Binder edits against a Sulfitobacter bleomycin resistance protein

The target was the bleomycin resistance protein from Sulfitobacter.

Target sequence: MTANLPSRDFQRTCDFYALLGFNVIYRDTSWLILARGTLELEFFHHPDLKPEDSWFSACIRVDDLDGLRAKWAALNLPDDPMGRPRSLTMIDDGGPIRFFALIDRDGSLLRCMGNEGT

Starting minibinder: SPERRFLMEVSRRLREKLRGSGFKLVYPYRNKDGKLIAVLLEVRTLNIVYFEVKLDENGNPSLFFVRVVKN

Here is the predicted structure of the unmutated complex.
């Protein structure tokens, strides 16, 4: 299932997600599709979005959640839209699903989880 | 499965309820006591906050604080 997320500026979205290993597989003035292996994210143009007011999110499910977290945590990602460093802390102490979270430049929440509840 | 389908519907209702609230849904689940729990991210703090979810007869969720985990 492909997530549908807002982007205020497609080039800035491309630049951010390229750090995470995504490449452009489709782009026009209204739509942007990025892919990283089997992961696909679709974006629509939303130039008036206020990142602090965003309610958008996507679920990222991978077989090797620990590997994904380690790879992304080793990056020097820019601060989030509120100026906070990204920690990518694995949450594994409250519920049945291990996850880490990442907020993109437009305020969208990436919920990163393993397949089969890892 | 019926439980997975139920939790997907709960997720949809929670996302609508949470619009503009400063919380984002991570996922709901049913704990070992049978209670429905929502795992939320508080946008301002990045804290993970757990709420019990109670559905009224029309399926509208109400949220009751359980605990917070600092992130």
């Amino acid at each position: 299932m492909t997530a549908n997320l807002p982007s205020r500026d497609f080039q800035r979205t491309c630049d951010f997600y390229a750090l995470l290993g995504f490449n452009v597989i489709y782009r026009d003035t209204s739509w942007l599709i990025l892919a990283r292996g089997t992961l696909e994210l679709e974006f629509f143009h939303h130039p008036d979005l206020k990142p602090e007011d965003s309610w958008f999110s996507a679920c990222i499910r991978v077989d090797d959640l620990d590997g994904l977290r380690a790879k992304w945590a080793a990056l020097n990602l820019p601060d989030d839209p509120m100026g906070r460093p990204r920690s990518l802390t694995m949450i594994d102490d409250g519920g049945p699903i291990r996850f880490f979270a990442l907020i993109d430049r437009d305020g969208s929440l990436l919920r990163c989880m393993g397949n089969e509840g890892t | 499965s019926p439980e997975r389908r139920f939790l997907m519907e709960v997720s949809r209702r929670l996302r609508e309820k949470l619009r503009g609230s400063g919380f984002k849904l991570v996922y709901p689940y049913r704990n070992k006591d049978g209670k429905l729990i929502a795992v939320l991210l508080e946008v301002r703090t990045l804290n993970i906050v757990y709420f019990e979810v109670k559905l009224d007869e029309n399926g509208n969720p109400s949220l009751f604080f359980v605990r917070v985990v600092k992130n």

All structures and outcomes here come from computed predictions, not from measurements of binding.

1. The first variant was V43M/L46W/R67Q. In the starting design, the initial template, the binder's loop residue V43 made a backbone hydrogen bond to target R84, L46 on strand 3 leaned against the same arginine, and R67 on strand 4 bonded to the target's G94 backbone. The predicted effect was negative, and the edits were dropped. M43 reached target I103 and W46 spread across R86, A101, L102 and I103, but both hydrogen bonds disappeared. The added bulk may not have compensated for them.

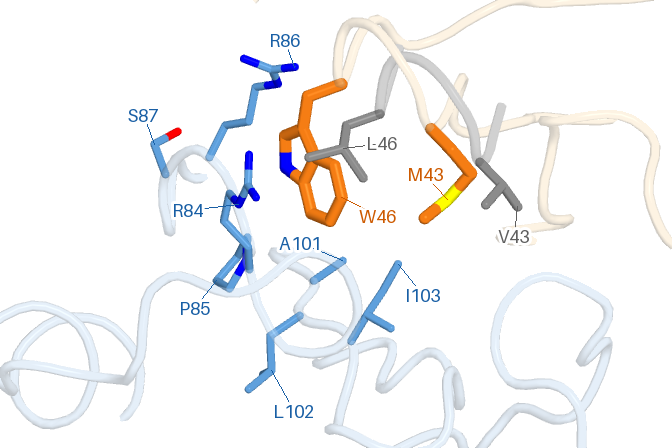
L46W and V43M near target R84, R86, A101, L102 and I103, with old side chains gray, new ones orange and target residues blue. Throughout, dashed lines are the polar contacts of just the one model drawn; the text counts only contacts that most of the models share.

2. L46M alone replaced the binder's branched leucine beside target R84 with a more flexible side chain. Predicted binding was essentially unchanged, so the template stayed. The methionine kept R84 and also reached target I103, with no evident benefit in this background.

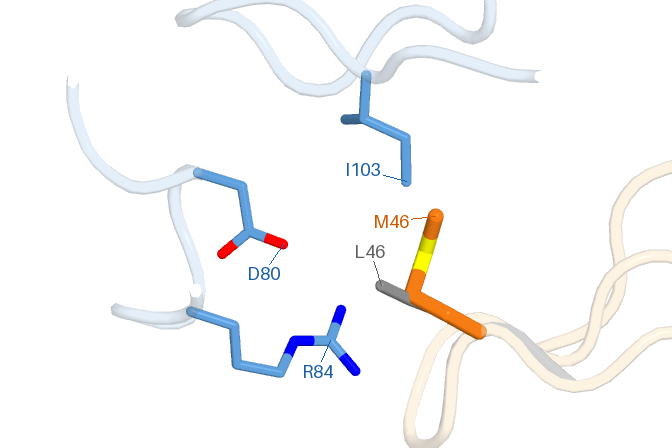
L46M with target D80, R84 and I103.

3. K24M/V43T/V69N touched three parts of the binder. K24, on strand 1, bonded to the backbones of target S54 and G107 and lay against L109; V43 had its backbone bond to R84; and V69, on strand 4, only grazed D93. This variant was expected to be a stronger binder and became the template. M24 gave up the lysine's bonds and settled against target W55, F56, S57 and L109, a largely nonpolar patch that plausibly suits methionine. T43 kept the R84 bond, N69 gained one to D93, and binder L41 now met L109. Any of these could have contributed.

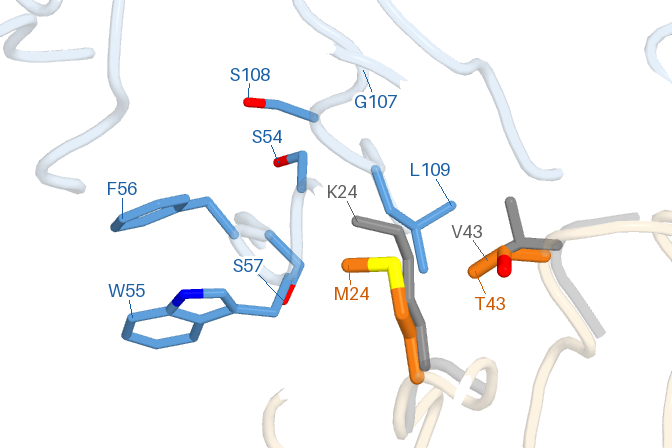
K24M and V43T with target S54, W55, F56, S57, G107 and L109.

4. In R19I/V26E/N71P, the binder's loop residue R19 had rested on target W55, V26 on strand 1 had contacted F99 and R111 while making a backbone bond to R111, and the terminal N71 had brushed S87, T89 and I91. The predicted effect was strongly negative, and the template was retained. No reliable complex emerged, so new contacts could not be read. A carboxylate pressed against target F99 is one likely liability, even with R111 nearby.

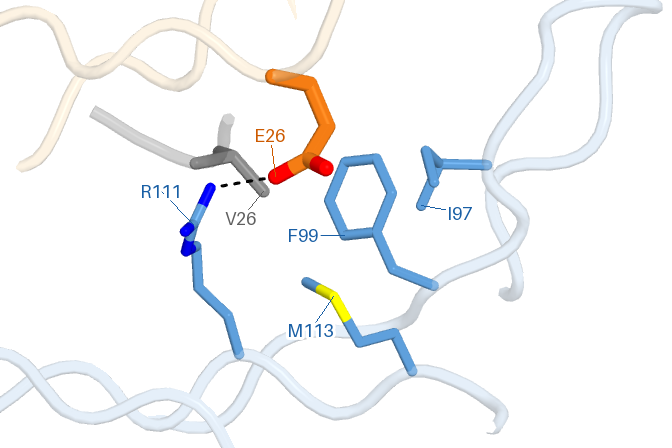
V26E with target I97, F99, R111 and M113.

5. Next came Y27W/L41F/N69D. Binder Y27, on strand 1, sat among target P96, I97, F99 and M113 and bonded to the I97 backbone. L41, on strand 2, touched L109, and N69 bonded to D93. A much weaker binder was expected, and the variant was set aside. Its placement on the target was uncertain. Tryptophan lacks the tyrosine hydroxyl, phenylalanine needs more room than leucine, and an aspartate would face the like charge of target D93, so all three edits were suspects.

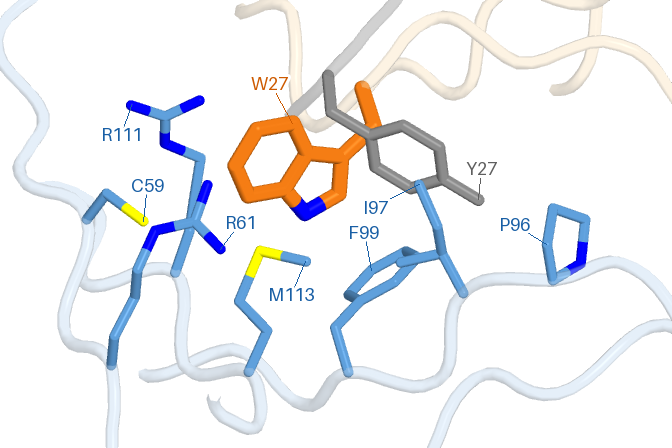
Y27W with target P96, I97, F99, R111 and M113.

6. L46M was tried again, now on the template carrying K24M/V43T/V69N, where binder L46 still lay against target R84. The predicted effect was positive, and M46 was carried forward. Its contact was now with target I103 rather than R84, a reasonable pairing of nonpolar side chains. Since the same edit had been neutral in variant 2, its value apparently depended on the other changes, perhaps through a small shift in how the binder sat.

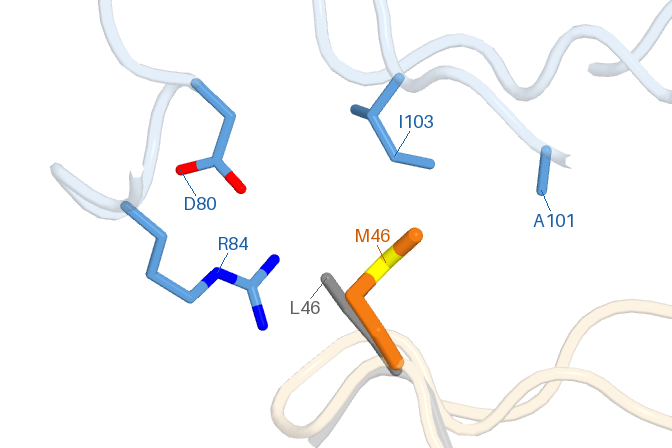
L46M with target D80, R84, A101 and I103.

7. L41V/E42R/M46G shortened binder L41, which touched target L109, reversed the charge of its strand 2 neighbor E42, which had no consistent partner on the target, and removed the M46 side chain from I103. This was expected to be a far weaker binder and was not kept. V41 still met L109 and R42 made no lasting contact, while G46 only skimmed target P85. Losing the methionine seems the likeliest cause, especially as glycine also tends to destabilize strands, though it was not tested alone.

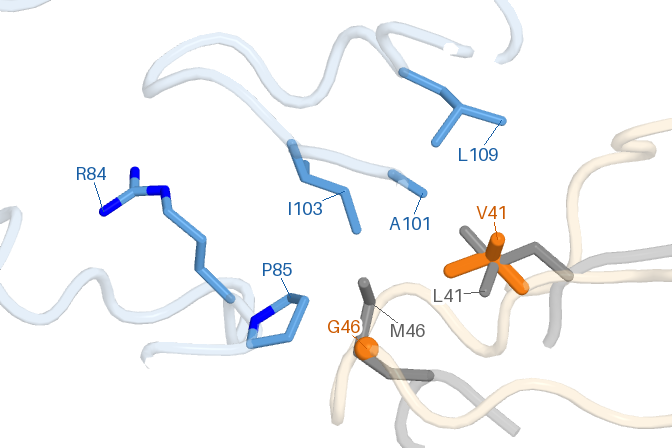
L41V and M46G with target R84, P85, A101, I103 and L109.

8. L41V/R44A/N58K again shortened the binder's leucine beside target L109. Of the two loop residues, R44 made a backbone bond to target R84 and N58 had no persistent contact. The predicted effect was positive, making this the new template. V41 held on to L109, A44 preserved the backbone bond, and K58 remained unengaged. The contacts therefore did not explain the gain, although removing a positive charge near target R84 may have helped. Valine at 41 was evidently tolerable, which pointed to the other edits in variant 7.

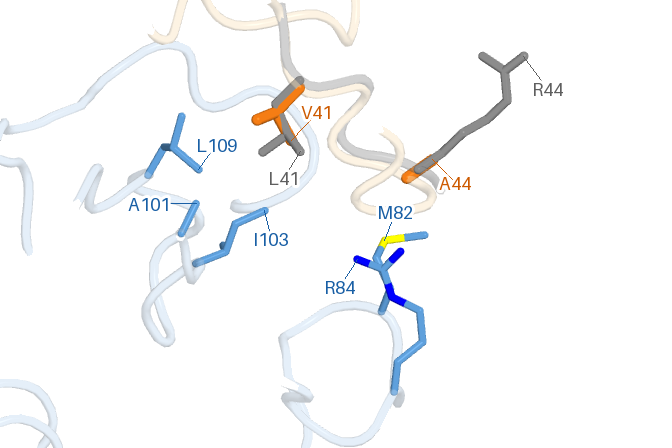
L41V and R44A with target M82, R84, A101, I103 and L109.

9. V41A/A44G/Y50G trimmed three binder residues: V41 against target L109, A44 with its backbone bond to R84, and Y50, on strand 3, against G94. Predicted binding fell sharply, and the template stood. The variant could not be placed with confidence. Smaller side chains probably left gaps at the interface, and the two glycines may have loosened the binder's own fold.

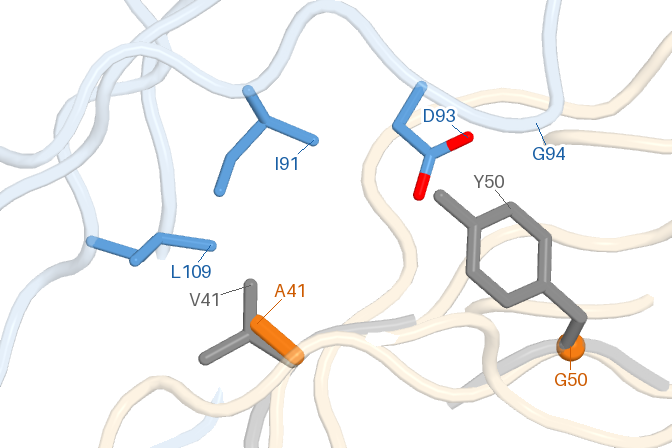
Y50G and V41A, superposed on the earlier design's pose, with target I91, D93, G94 and L109.

10. K17F/N31D/L40I altered the binder's helix, strand 1 and strand 2, respectively, at positions with no sustained contact with the target. The variant was expected to be a stronger binder and took over as the template. None of the new residues engaged the target either, so direct contacts offered no explanation. An indirect effect on the binder's shape or stability was possible.

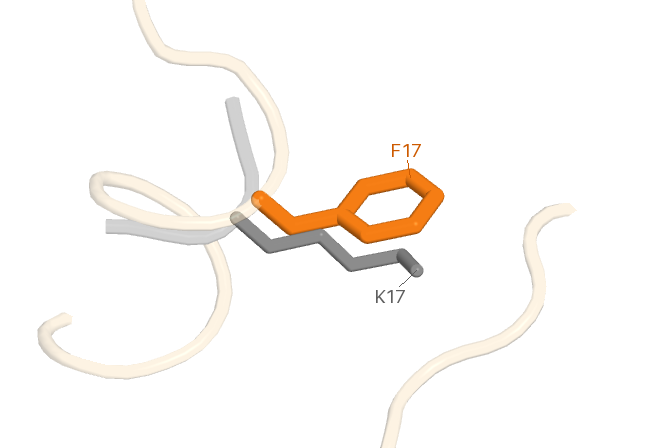
K17F, with no target residue close enough to be drawn.

11. In M24V/V39Y/A44V, binder M24 had covered target W55, F56, S57 and L109, V39 on strand 2 had touched F99, and A44 by now only grazed R84 and P85. The predicted effect was strongly negative, and the edits were discarded. With no dependable model of the complex, the cause was uncertain. Valine may be too short to span the methionine's patch, and tyrosine too large for the space beside target F99.

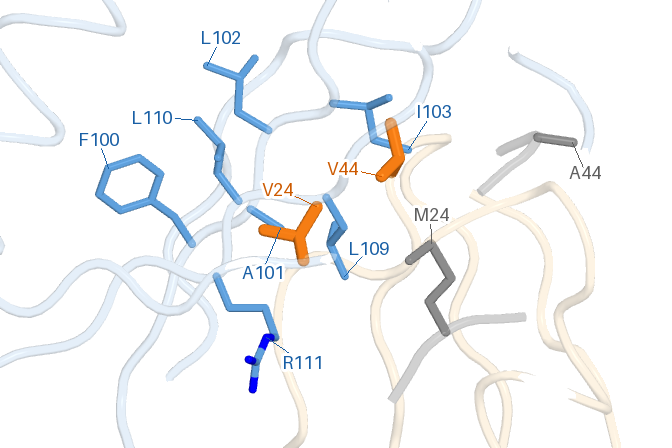
M24V and A44V, overlaid on the earlier design's pose, with target F100, A101, L102, I103, L109 and R111.

12. Y27F/T45V/M46V took the hydroxyl from binder Y27, which bonded to the target's I97 backbone, and changed loop residue T45, in light contact with P85. It also shortened M46, which in this template lay against P85, A101 and I103. The variant was expected to be a much weaker binder, so nothing was carried forward. Its binding arrangement was unresolved. Phenylalanine cannot make a side-chain hydrogen bond, and valine lacks methionine's reach; either could have mattered.

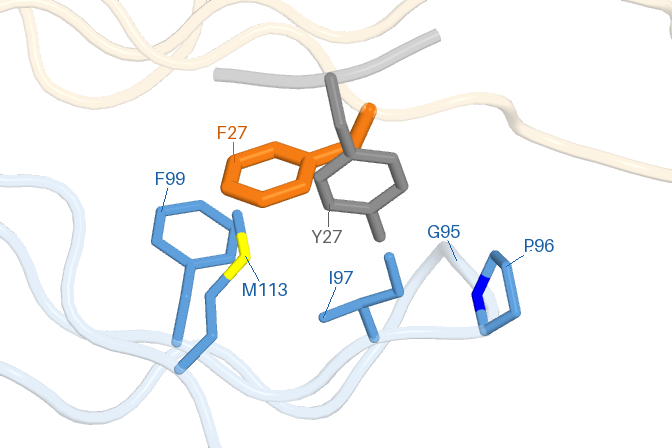
Y27F, superposed on the earlier design's pose, with target G95, P96, I97, F99 and M113.

13. M24I/Y27F/T45V repeated the binder edits beside target I97 and P85, but left M46 intact and instead changed M24, on the W55, F56, S57 and L109 patch. Again the predicted effect was strongly negative, with no trustworthy complex and no change of template. The shared Y27F made the lost hydroxyl a natural suspect. However, T45V was also shared, and each variant replaced a well-engaged methionine with a β-branched residue.

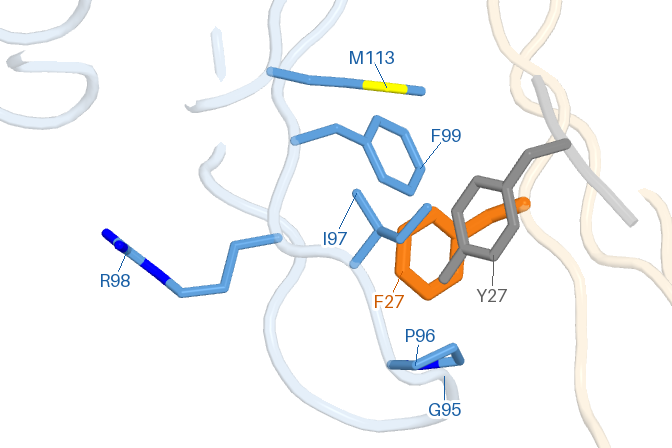
Y27F, overlaid on the earlier design's pose, with target G95, P96, I97, R98, F99 and M113.

14. L25Y/A44P/I48K changed two lightly engaged binder residues, L25 on strand 1 near target L109 and R111, and A44 near R84 and P85, along with I48 on strand 3, which pressed against I91 and F99. A far weaker binder was expected, and the variant was dropped. It found no well-defined position on the target. Burying lysine against those nonpolar residues would probably be costly, and proline may have distorted the binder's loop.

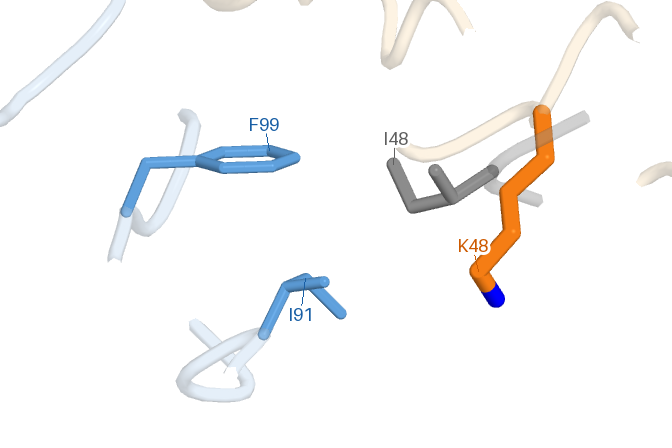
I48K, superposed on the earlier design's pose, with target I91 and F99.

15. N71T replaced the binder's terminal asparagine, which in this template hydrogen-bonded to target S87 and T89. The predicted effect was neutral, and N71 was retained. Threonine lost those bonds but rested against T89. Bonds at an exposed chain end compete with water, which may be why they were so easily exchanged.

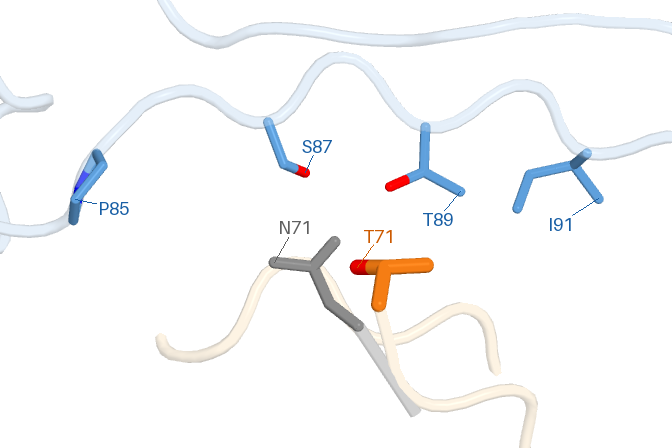
N71T with target P85, S87, T89 and I91.

16. V26W/Y27I/I48Y reshaped three binder residues around target F99. V26 also held R111, Y27 contacted P96, I97 and M113, and I48 met I91. The predicted effect was heavily negative, leaving the template in place. No convincing complex was obtained. Large rings at 26 and 48 might have crowded F99, while isoleucine at 27 offered neither the tyrosine's flat face nor its hydroxyl.

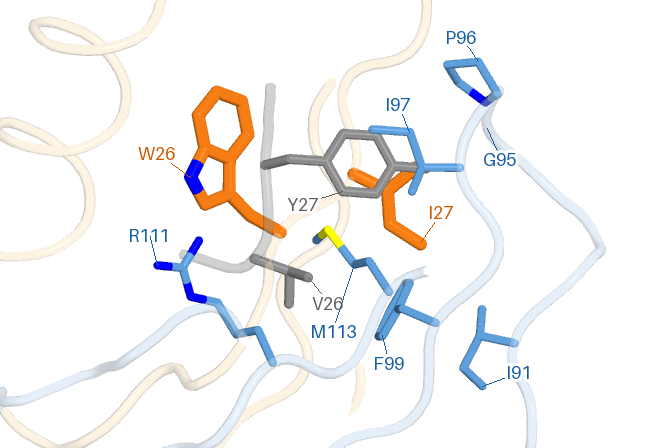
Y27I and V26W, overlaid on the earlier design's pose, with target I91, P96, I97, F99, R111 and M113.

17. M24F alone put an aromatic ring in place of the binder's methionine against target W55, F56, S57 and L109. This variant was expected to be a much weaker binder and was not adopted. F24 touched the same residues, so the contacts did not account for the loss. The patch may need a slender, flexible side chain, which would also fit the variants carrying valine or isoleucine here.

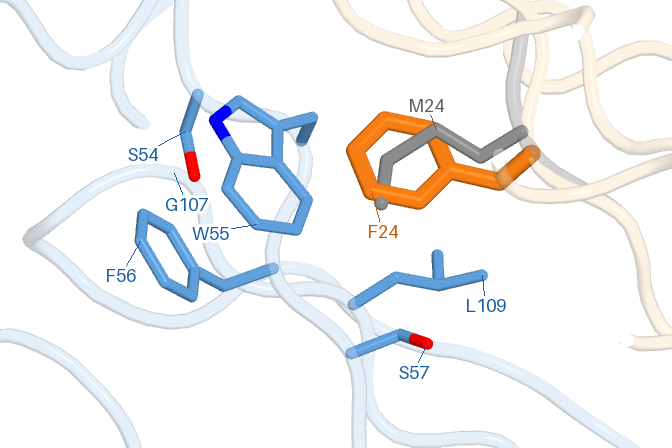
M24F with target S54, W55, F56, S57, G107 and L109.

18. In Y29V/I48Y/Y50F, binder Y29 on strand 1 had bonded to the target's G94 backbone and lain along G95 and P96, I48 had touched I91 and F99, and Y50 had rested on G94. Predicted binding dropped steeply, and the template was kept. The complex was too uncertain to show new contacts. Valine would lose Y29's bond and much of its cover over the glycine-rich loop, and I48Y, shared with variant 16, may have been too bulky.

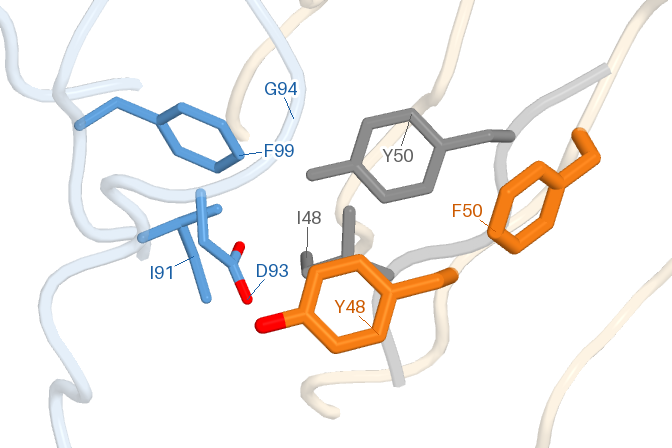
Y50F and I48Y, superposed on the earlier design's pose, with target I91, D93, G94 and F99.

The best design was variant 10, which carried K17F/K24M/N31D/L40I/L41V/V43T/R44A/L46M/N58K/V69N. It had a confidently modelled interface and was expected to be a far stronger binder than the starting design.

Final sequence: SPERRFLMEVSRRLREFLRGSGFMLVYPYRDKDGKLIAVIVETATMNIVYFEVKLDEKGNPSLFFVRVNKN

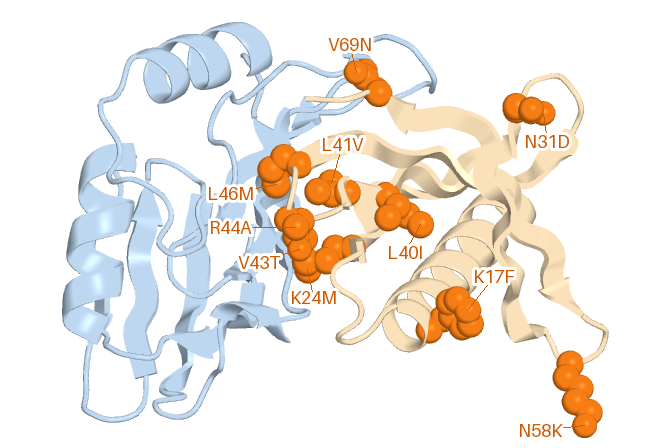
The final complex, with the target pale blue, the binder pale orange and side chains that differ from the start as orange spheres.

The predictions favored a binder that covered the target's nonpolar patches with closely fitting side chains. Compact aliphatic residues, binder V26, V39 and I48, surrounded target F99, and V26 added a backbone bond to R111. Binder Y27 and Y29 lay along the target's G94 to I97 loop and bonded to its backbone, with Y50 alongside. Methionine was favored at binder position 24, against target W55, F56 and L109, and, once the earlier edits were in place, at 46, against P85, A101 and I103. Binder R19, V41 and T43 added contacts with target W55, L109 and I103, respectively. At the polar edge, binder R67 and N69 bonded to target D93, while position 71 accepted asparagine or threonine.

The predictions disfavored phenylalanine at binder position 24, the one loss traced to a single edit. On the less direct evidence of combined edits, they also argued against β-branched residues at 24, short ones at 46, charges or large rings crowding target F99, an acid facing target D93, and replacing the binder's interface tyrosines.